Client: How does a small helical binder grip a site where lysines and arginines sit among exposed hydrophobic side chains? The target is a bacterial Pleckstrin homology domain-containing protein.

Target: MIDFDKSELFKLKPIDNSKALEAISLFLIDGEKIFATFKTIRDQVVFTNKRIIAANVQGLTGSKVDYTSIPYAKIQTFSVETSGSLDLDCEIEIYISAVGRVAFEIRGSFDIVGFNRLISQHILA

Starting binder: SLPRRLQAALTAAERVMERADAAGGETPSQQKADDISDDVMEALAGGDRRELRRQLARFERQAAKQ

The predicted pose of the binder on its target:
Amino acid sequence: MIDFDKSELFKLKPIDNSKALEAISLFLIDGEKIFATFKTIRDQVVFTNKRIIAANVQGLTGSKVDYTSIPYAKIQTFSVETSGSLDLDCEIEIYISAVGRVAFEIRGSFDIVGFNRLISQHILA
Amino acid sequence: SLPRRLQAALTAAERVMERADAAGGETPSQQKADDISDDVMEALAGGDRRELRRQLARFERQAAKQ
């Protein structure tokens, strides 16, 4: 397990999927559904059945939001580390060619089994 | 000013999350403050300054209870 020091932007708290930013909901394509939604103060990370969508809200008075899509089909490897309890804190690390390694530290409940199955469906031929 | 108030609110929201993380969970007051911070960020993302001022005021009142 690679132990990346996550910035506060990647120390994620689970939130209800209804709290996903409106623009993220509008980005979804036919057959795409939100699996889990996470936040920092300025960020949301939404796991769908097809991709990870990361949003970063910038600025103090003018809205600028950067959206990044990471399709599961582009992930080469992934790892999940649990912190001693299956339903508490975990760390997810993915490797994407040309981008490198991306790590998410989740502070709270996450359906690790469901996530593993979603990723596996896209990675395995 | 609105930029200064927003920056102060975001710093305060960050401290709420840090204290809750250190304590292993959120109190109801911390949970409410964090919920309002989500409404602040939605207003900011949407560019609605009136809504941003409204949610920011809600956050400030809740944060004062900490």
């Amino acid at each position: 397990m690679i132990d990346f020091d996550k910035s506060e932007l990647f120390k994620l708290k689970p939130i209800d999927n209804s709290k996903a930013l409106e623009a993220i909901s509008l980005f979804l394509i036919d057959g795409e559904k939100i699996f889990a939604t996470f936040k920092t103060i300025r960020d949301q990370v939404v796991f769908t059945n097809k991709r990870i969508i990361a949003a970063n809200v910038q600025g103090l008075t003018g809205s600028k939001v950067d959206y990044t899509s990471i399709p599961y089909a582009k992930i080469q490897t992934f790892s999940v580390e649990t912190s001693g309890s299956l339903d508490l804190d975990c760390e997810i690390e993915i490797y994407i060619s040309a981008v490198g390694r991306v790590a998410f530290e989740i502070r709270g409940s996450f359906d690790i089994v469901g996530f593993n199955r979603l990723i596996s469906q896209h990675i395995l031929a | 000013s609105l930029p200064r108030r927003l920056q102060a609110a975001l710093t305060a929201a960050e401290r709420v999350m840090e204290r809750a993380d250190a304590a292993g969970g959120e109190t109801p007051s911390q949970q409410k403050a964090d919920d309002i911070s989500d409404d602040v960020m939605e207003a900011l993302a949407g560019g609605d300054r009136r809504e941003l001022r409204r949610q920011l005021a809600r956050f400030e009142r809740q944060a004062a209870k900490q």

Consultant: It has to accommodate the charges while covering the greasy patches. Every structure and outcome we discuss is computed, with none measured at the bench. Mutations are always in the binder, and their contact partners belong to the target.

Client: The first trial is Glu26→Asp + Asp34→Glu. Both original residues form salt bridges with target Lys13, and Asp34 also with Lys39.

Consultant: The pair is strongly disfavored by the calculation, and the binder finds no reliable placement. Charge is conserved, so side-chain reach may matter.

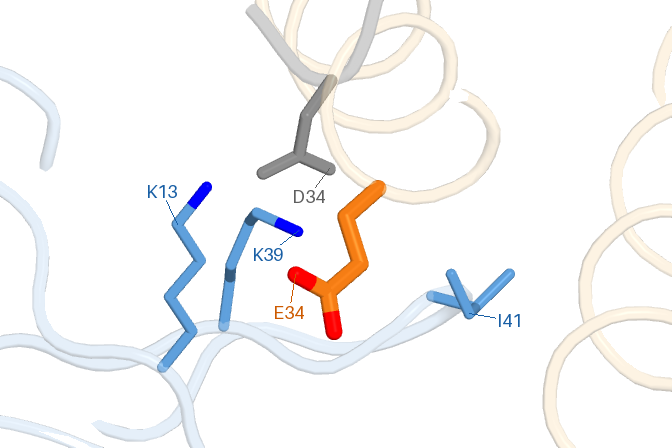
Asp34→Glu near target Lys13, Lys39 and Ile41, with the old side chain gray, the new one orange and target residues blue. Only one of the repeated predictions is pictured each time, with dashes for its possible hydrogen bonds; the text goes by what most predictions agree on, which may be fewer bonds.

Client: What about Ala13→Val + Glu18→Arg? Ala13 grazes target Ile41, while Glu18 has no lasting partner.

Consultant: That comes out far behind in the prediction, with the docking uncertain. Valine may crowd the interface, or arginine may repel this basic surface.

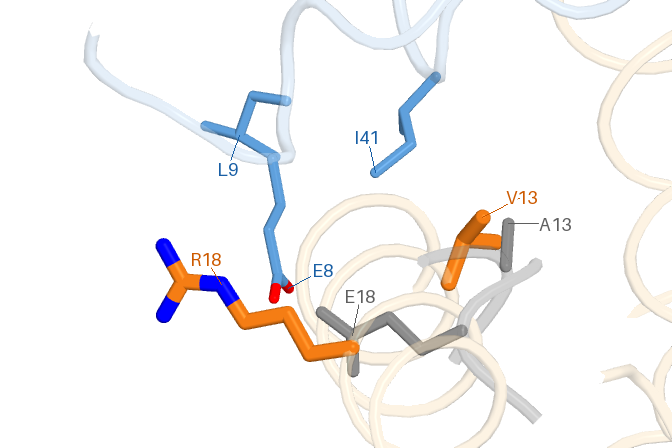
Ala13→Val + Glu18→Arg with target Glu8, Leu9 and Ile41.

Client: Next is Leu6→Trp + Asp21→Gln + Asp35→His. Leu6 rests on target Leu60, Asp21 pairs with Arg107, and Asp35 brushes Lys19.

Consultant: Together they are predicted to be very harmful, leaving no convincing complex. Removing acids and adding a bulky ring could each contribute.

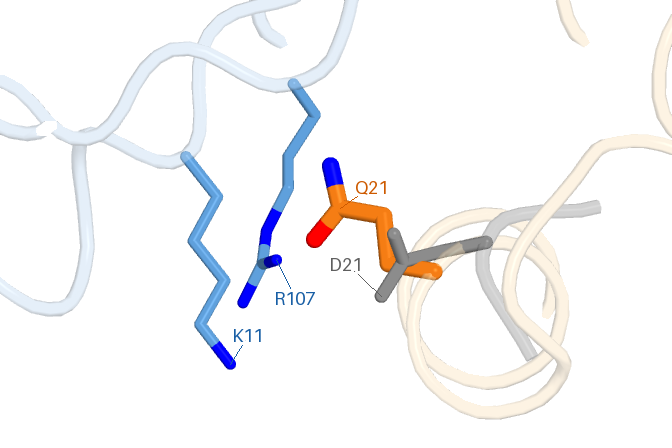
Asp21→Gln with target Lys11 and Arg107.

Client: And Glu42→Gln + Ala45→Ser + Asp48→Asn? Glu42 lies near the like charge of target Glu22. Ala45 touches Val57 and makes a backbone hydrogen bond to Ser63. Asp48 has no regular contact.

Consultant: This comes out ahead in the prediction and becomes the parent sequence, the base for further mutations. The binder shifts: Gln42 hydrogen-bonds to the backbone of Lys19 and Ala20, Ser45 to Tyr67 and the Ala23 backbone, and both meet Leu21. Asn48 stays free. Trading repulsion for hydrogen bonds plausibly helps, though the credit cannot be divided.

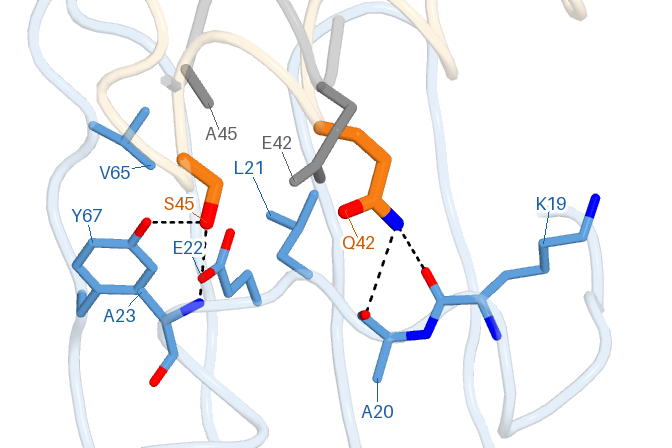
Ala45→Ser + Glu42→Gln with target Lys19, Leu21, Glu22, Ala23 and Tyr67.

Client: Now Gln7→Glu + Ala33→Tyr. Gln7, in the first helix, hydrogen-bonds to target Arg42 and the backbone of Gln58 and Gly62. Ala33 skims Ile41.

Consultant: The calculation favors this pair, and both are kept. Glu7 forms a salt bridge with Arg42, hydrogen-bonds to the Gly59 backbone and lies against Leu60. Tyr33 still only skims Ile41, so the charge pairing is the likelier explanation.

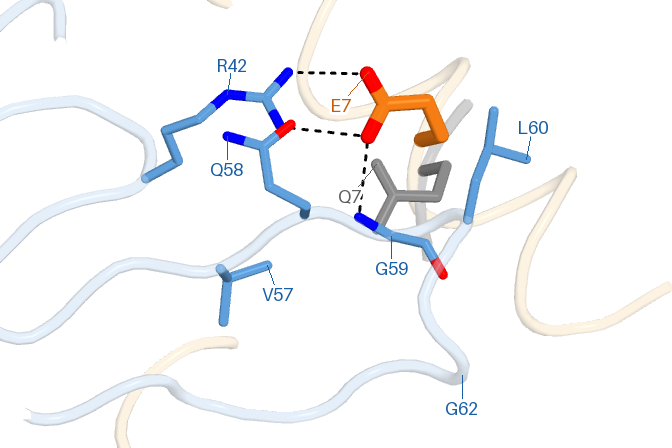
Gln7→Glu with target Arg42, Gln58, Gly59, Leu60 and Gly62.

Client: How does Leu10→Ile + Ser45→Ile fare? Leu10 leans on target Arg42; Ser45 touches Leu21 and bonds to Ala23 and Tyr67.

Consultant: It falls far behind in the prediction, without a dependable binding mode. Isoleucine may be too large at 45, or branch awkwardly close to the backbone at 10.

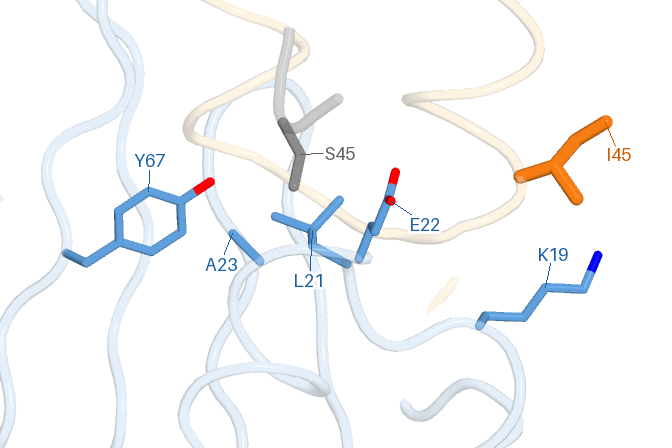
Ser45→Ile overlaid on the parent pose, with target Leu21, Ala23 and Tyr67.

Client: Take Leu6→Gln + Leu10→Asn. Leu6 now covers target Gly59 and Ser63, and Leu10 meets Arg42.

Consultant: The calculation heavily disfavors it and settles on no clear arrangement. Polar amides probably replace the leucines' nonpolar contact poorly.

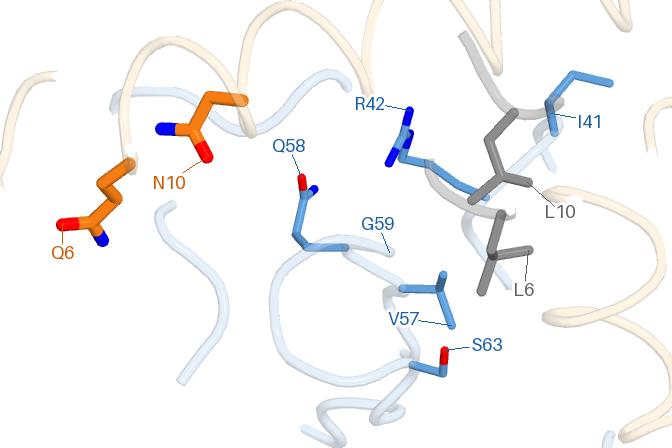
Leu6→Gln + Leu10→Asn overlaid on the parent pose, with target Ile41, Arg42, Gly59 and Ser63.

Client: Then Glu7→Met + Asp21→Glu? Glu7 engages target Arg42, Gly59 and Leu60, whereas Asp21 here hardly reaches Lys11 and Arg107.

Consultant: These are predicted to be very harmful, and the binder's position becomes doubtful. Methionine cannot make the salt bridge, though the longer acid at 21 may share the blame.

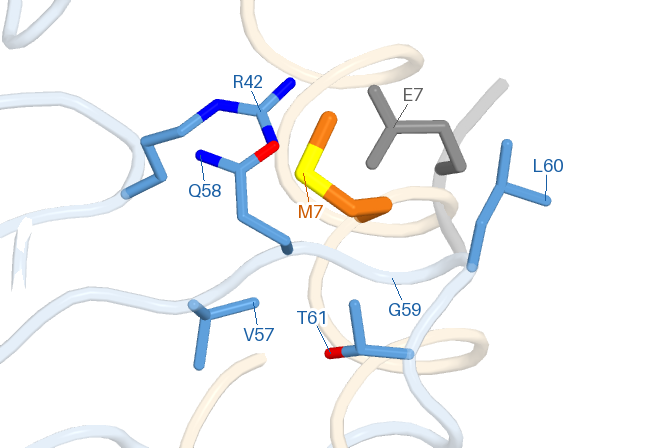
Glu7→Met overlaid on the parent pose, with target Arg42, Gly59 and Leu60.

Client: Consider Arg4→Lys + Ser45→Val. Arg4 just grazes target Leu60, and Ser45 still bonds to Ala23 and Tyr67.

Consultant: This pair is predicted to be helpful and enters the parent sequence. Lys4 has no stable partner, while Val45 nestles against Leu21 and Ala23. Elsewhere, binder Leu10 gains Ile41 and Leu44 gains Val65. Nonpolar contact can apparently stand in for serine's hydrogen bonds.

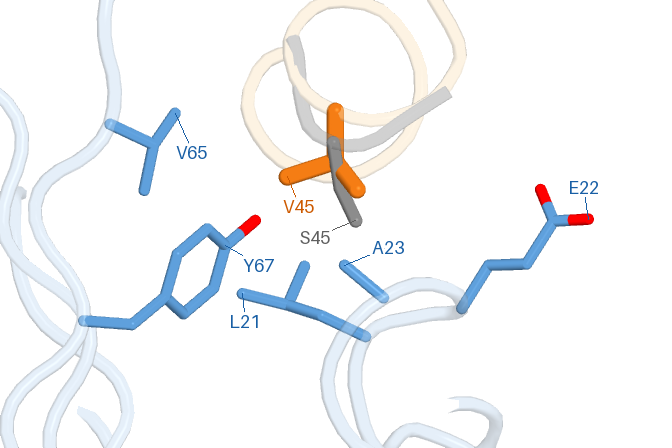
Ser45→Val with target Leu21, Ala23, Val65 and Tyr67.

Client: What of Asp38→Glu + Leu44→Ala, in the second helix? Asp38 forms a salt bridge with target Lys39; Leu44 covers Val57, Ser63 and Val65.

Consultant: It comes out well behind in the prediction. Glu38 touches Lys39 without the salt bridge, Ala44 merely brushes Thr61 and Gly62, and binder Ser37 loses its hydrogen bond to Lys39. Both charge pairing and hydrophobic cover seem to suffer.

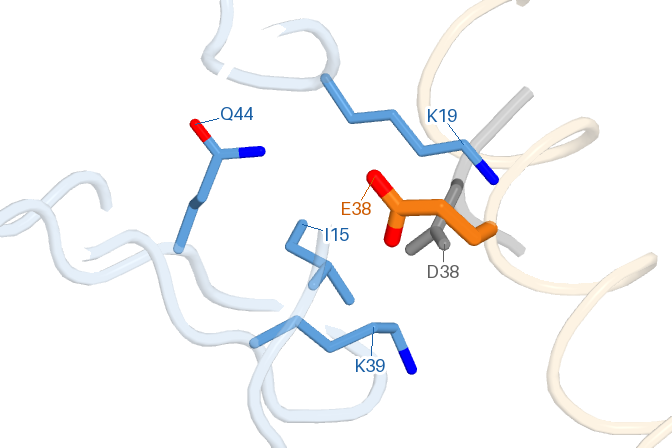
Asp38→Glu with target Ile15, Lys19, Lys39 and Gln44.

Client: Next, Val45→Ser + Gly46→Ala + Phe59→Leu. Val45 sits against target Leu21 and Ala23, Gly46 grazes Glu22, and Phe59, in the third helix, has no consistent partner.

Consultant: The set is favored by the calculation and carried forward. Ser45 keeps Leu21 and regains the Tyr67 hydrogen bond; Ala46 and Leu59 make no lasting target contact. Alanine may steady the helix better than glycine, so this does not show that serine beats valine.

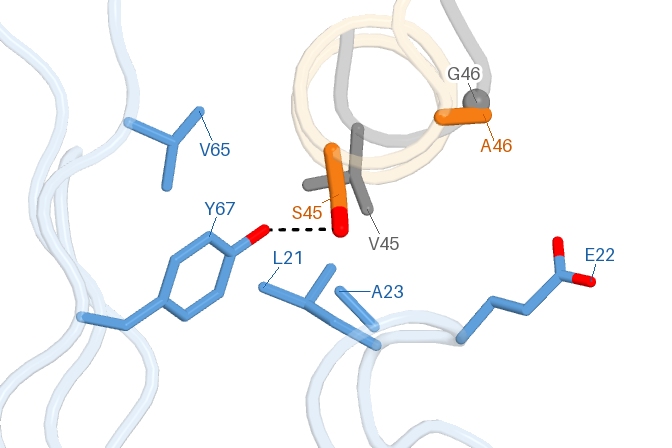
Val45→Ser + Gly46→Ala with target Leu21, Glu22, Ala23 and Tyr67.

Client: And Glu14→Arg + Ser37→Tyr? Glu14 touches target Ile41 and pairs with Arg42, while Ser37 hydrogen-bonds to Lys39.

Consultant: The predicted harm is large, with no trustworthy docking. Arginine would face another positive charge, and tyrosine may not fit in serine's space.

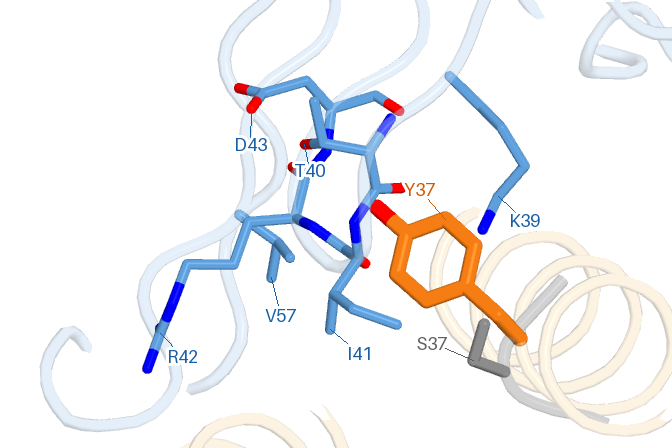
Ser37→Tyr overlaid on the parent pose, with target Lys39, Ile41 and Arg42.

Client: How about Ala13→Ile + Asp21→Glu? Ala13 now rests on target Ile41, and Asp21 bridges Lys11 and Arg107.

Consultant: The prediction puts it far behind. Ile13 still meets Ile41, but binder Leu10 loses that contact, and Glu21 keeps only Arg107. The shorter acid may be better placed to serve both partners.

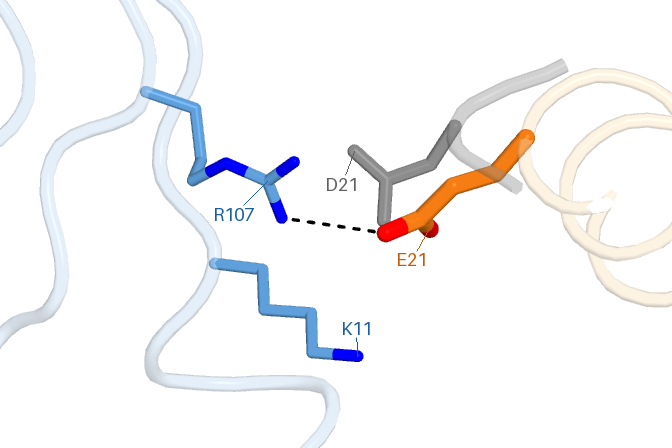
Asp21→Glu with target Lys11 and Arg107.

Client: Now Glu14→Lys + Asp21→Ser + Leu44→Ile. Glu14 pairs with target Arg42, Asp21 with Lys11 and Arg107, and Leu44 lies on Val57 and Ser63.

Consultant: Strongly disfavored by the calculation, this yields no credible placement. Losing the acids is a likely cause, which obscures isoleucine's own effect.

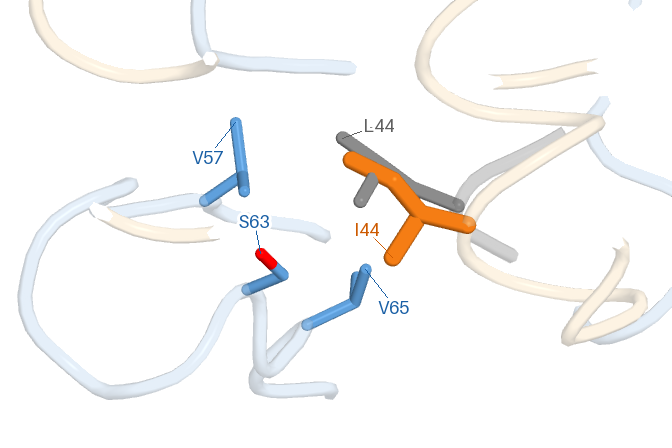
Leu44→Ile overlaid on the parent pose, with target Val57, Ser63 and Val65.

Client: What happens with Glu7→Gln + Met17→His + Ser45→Ala? Glu7 holds target Arg42 and Gly59, Met17 covers Ile41, and Ser45 bonds to Tyr67.

Consultant: It lands far behind in the prediction, and the binder moves. Gln7 retains only Leu60, His17 scarcely reaches Lys13 and Ile41, and Ala45 touches Leu21 without the hydrogen bond. Several anchors seem to loosen at once.

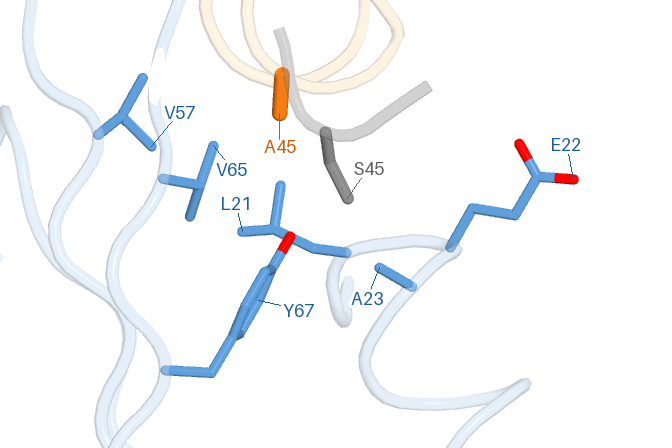
Ser45→Ala with target Leu21, Ala23 and Tyr67.

Client: And Ala13→Gly + Leu44→Gly? Ala13 contacts target Ile41; Leu44 contacts Val57 and Ser63.

Consultant: They are predicted to be very harmful, leaving the complex ill-defined. Glycines remove nonpolar contact and probably loosen both helices.

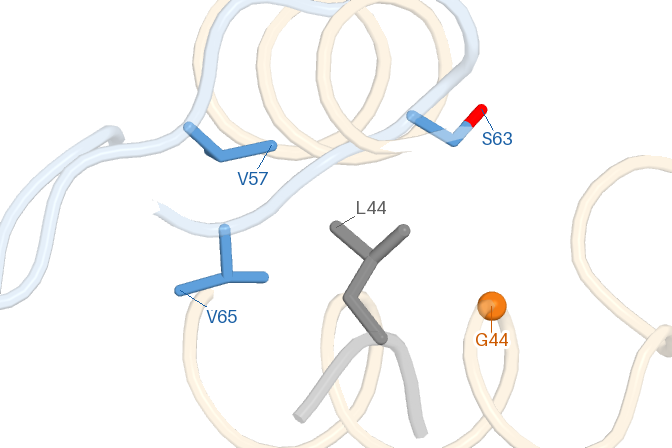
Leu44→Gly overlaid on the parent pose, with target Val57, Ser63 and Val65.

Client: Which design is best overall?

Consultant: The one carrying Arg4→Lys + Gln7→Glu + Ala33→Tyr + Glu42→Gln + Ala45→Ser + Gly46→Ala + Asp48→Asn + Phe59→Leu. It comes out far ahead of the start, with a confidently predicted interface.

Its sequence: SLPKRLEAALTAAERVMERADAAGGETPSQQKYDDISDDVMQALSAGNRRELRRQLARLERQAAKQ

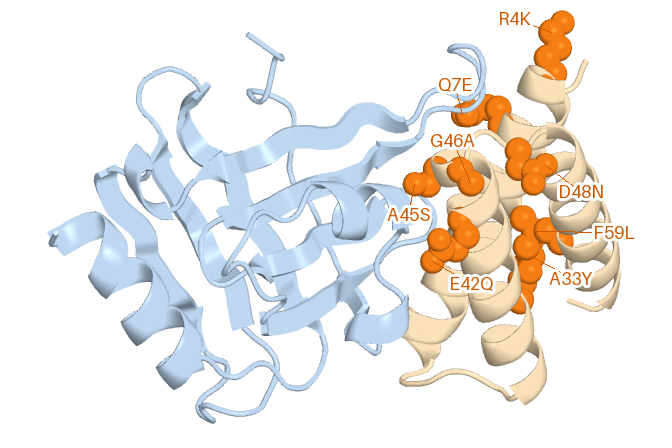
The final complex, with the target pale blue, the binder pale orange and side chains differing from the start as orange spheres.

Client: So what does this target want from a binder?

Consultant: The predictions favor acids of the right length facing its basic residues: binder Glu7 and Glu14 at Arg42, Asp21 at Lys11 and Arg107, Glu26 and Asp34 at Lys13, and Asp34 and Asp38 at Lys39, supported by Ser37.

They also favor nonpolar cover, with binder Leu10, Ala13 and Met17 over target Ile41, Met41 and Leu44 over Val57, and Leu6 on the Gly59 loop. Near target Leu21 and Glu22, they prefer neutral Gln42 and a compact serine or valine at 45.

Because every mutation came with others, the cautions are inferences: avoid positive charge at 14, swapped acid lengths at 21, 26, 34 and 38, bulk at 13 or 37, and polar or undersized replacements for the interface leucines.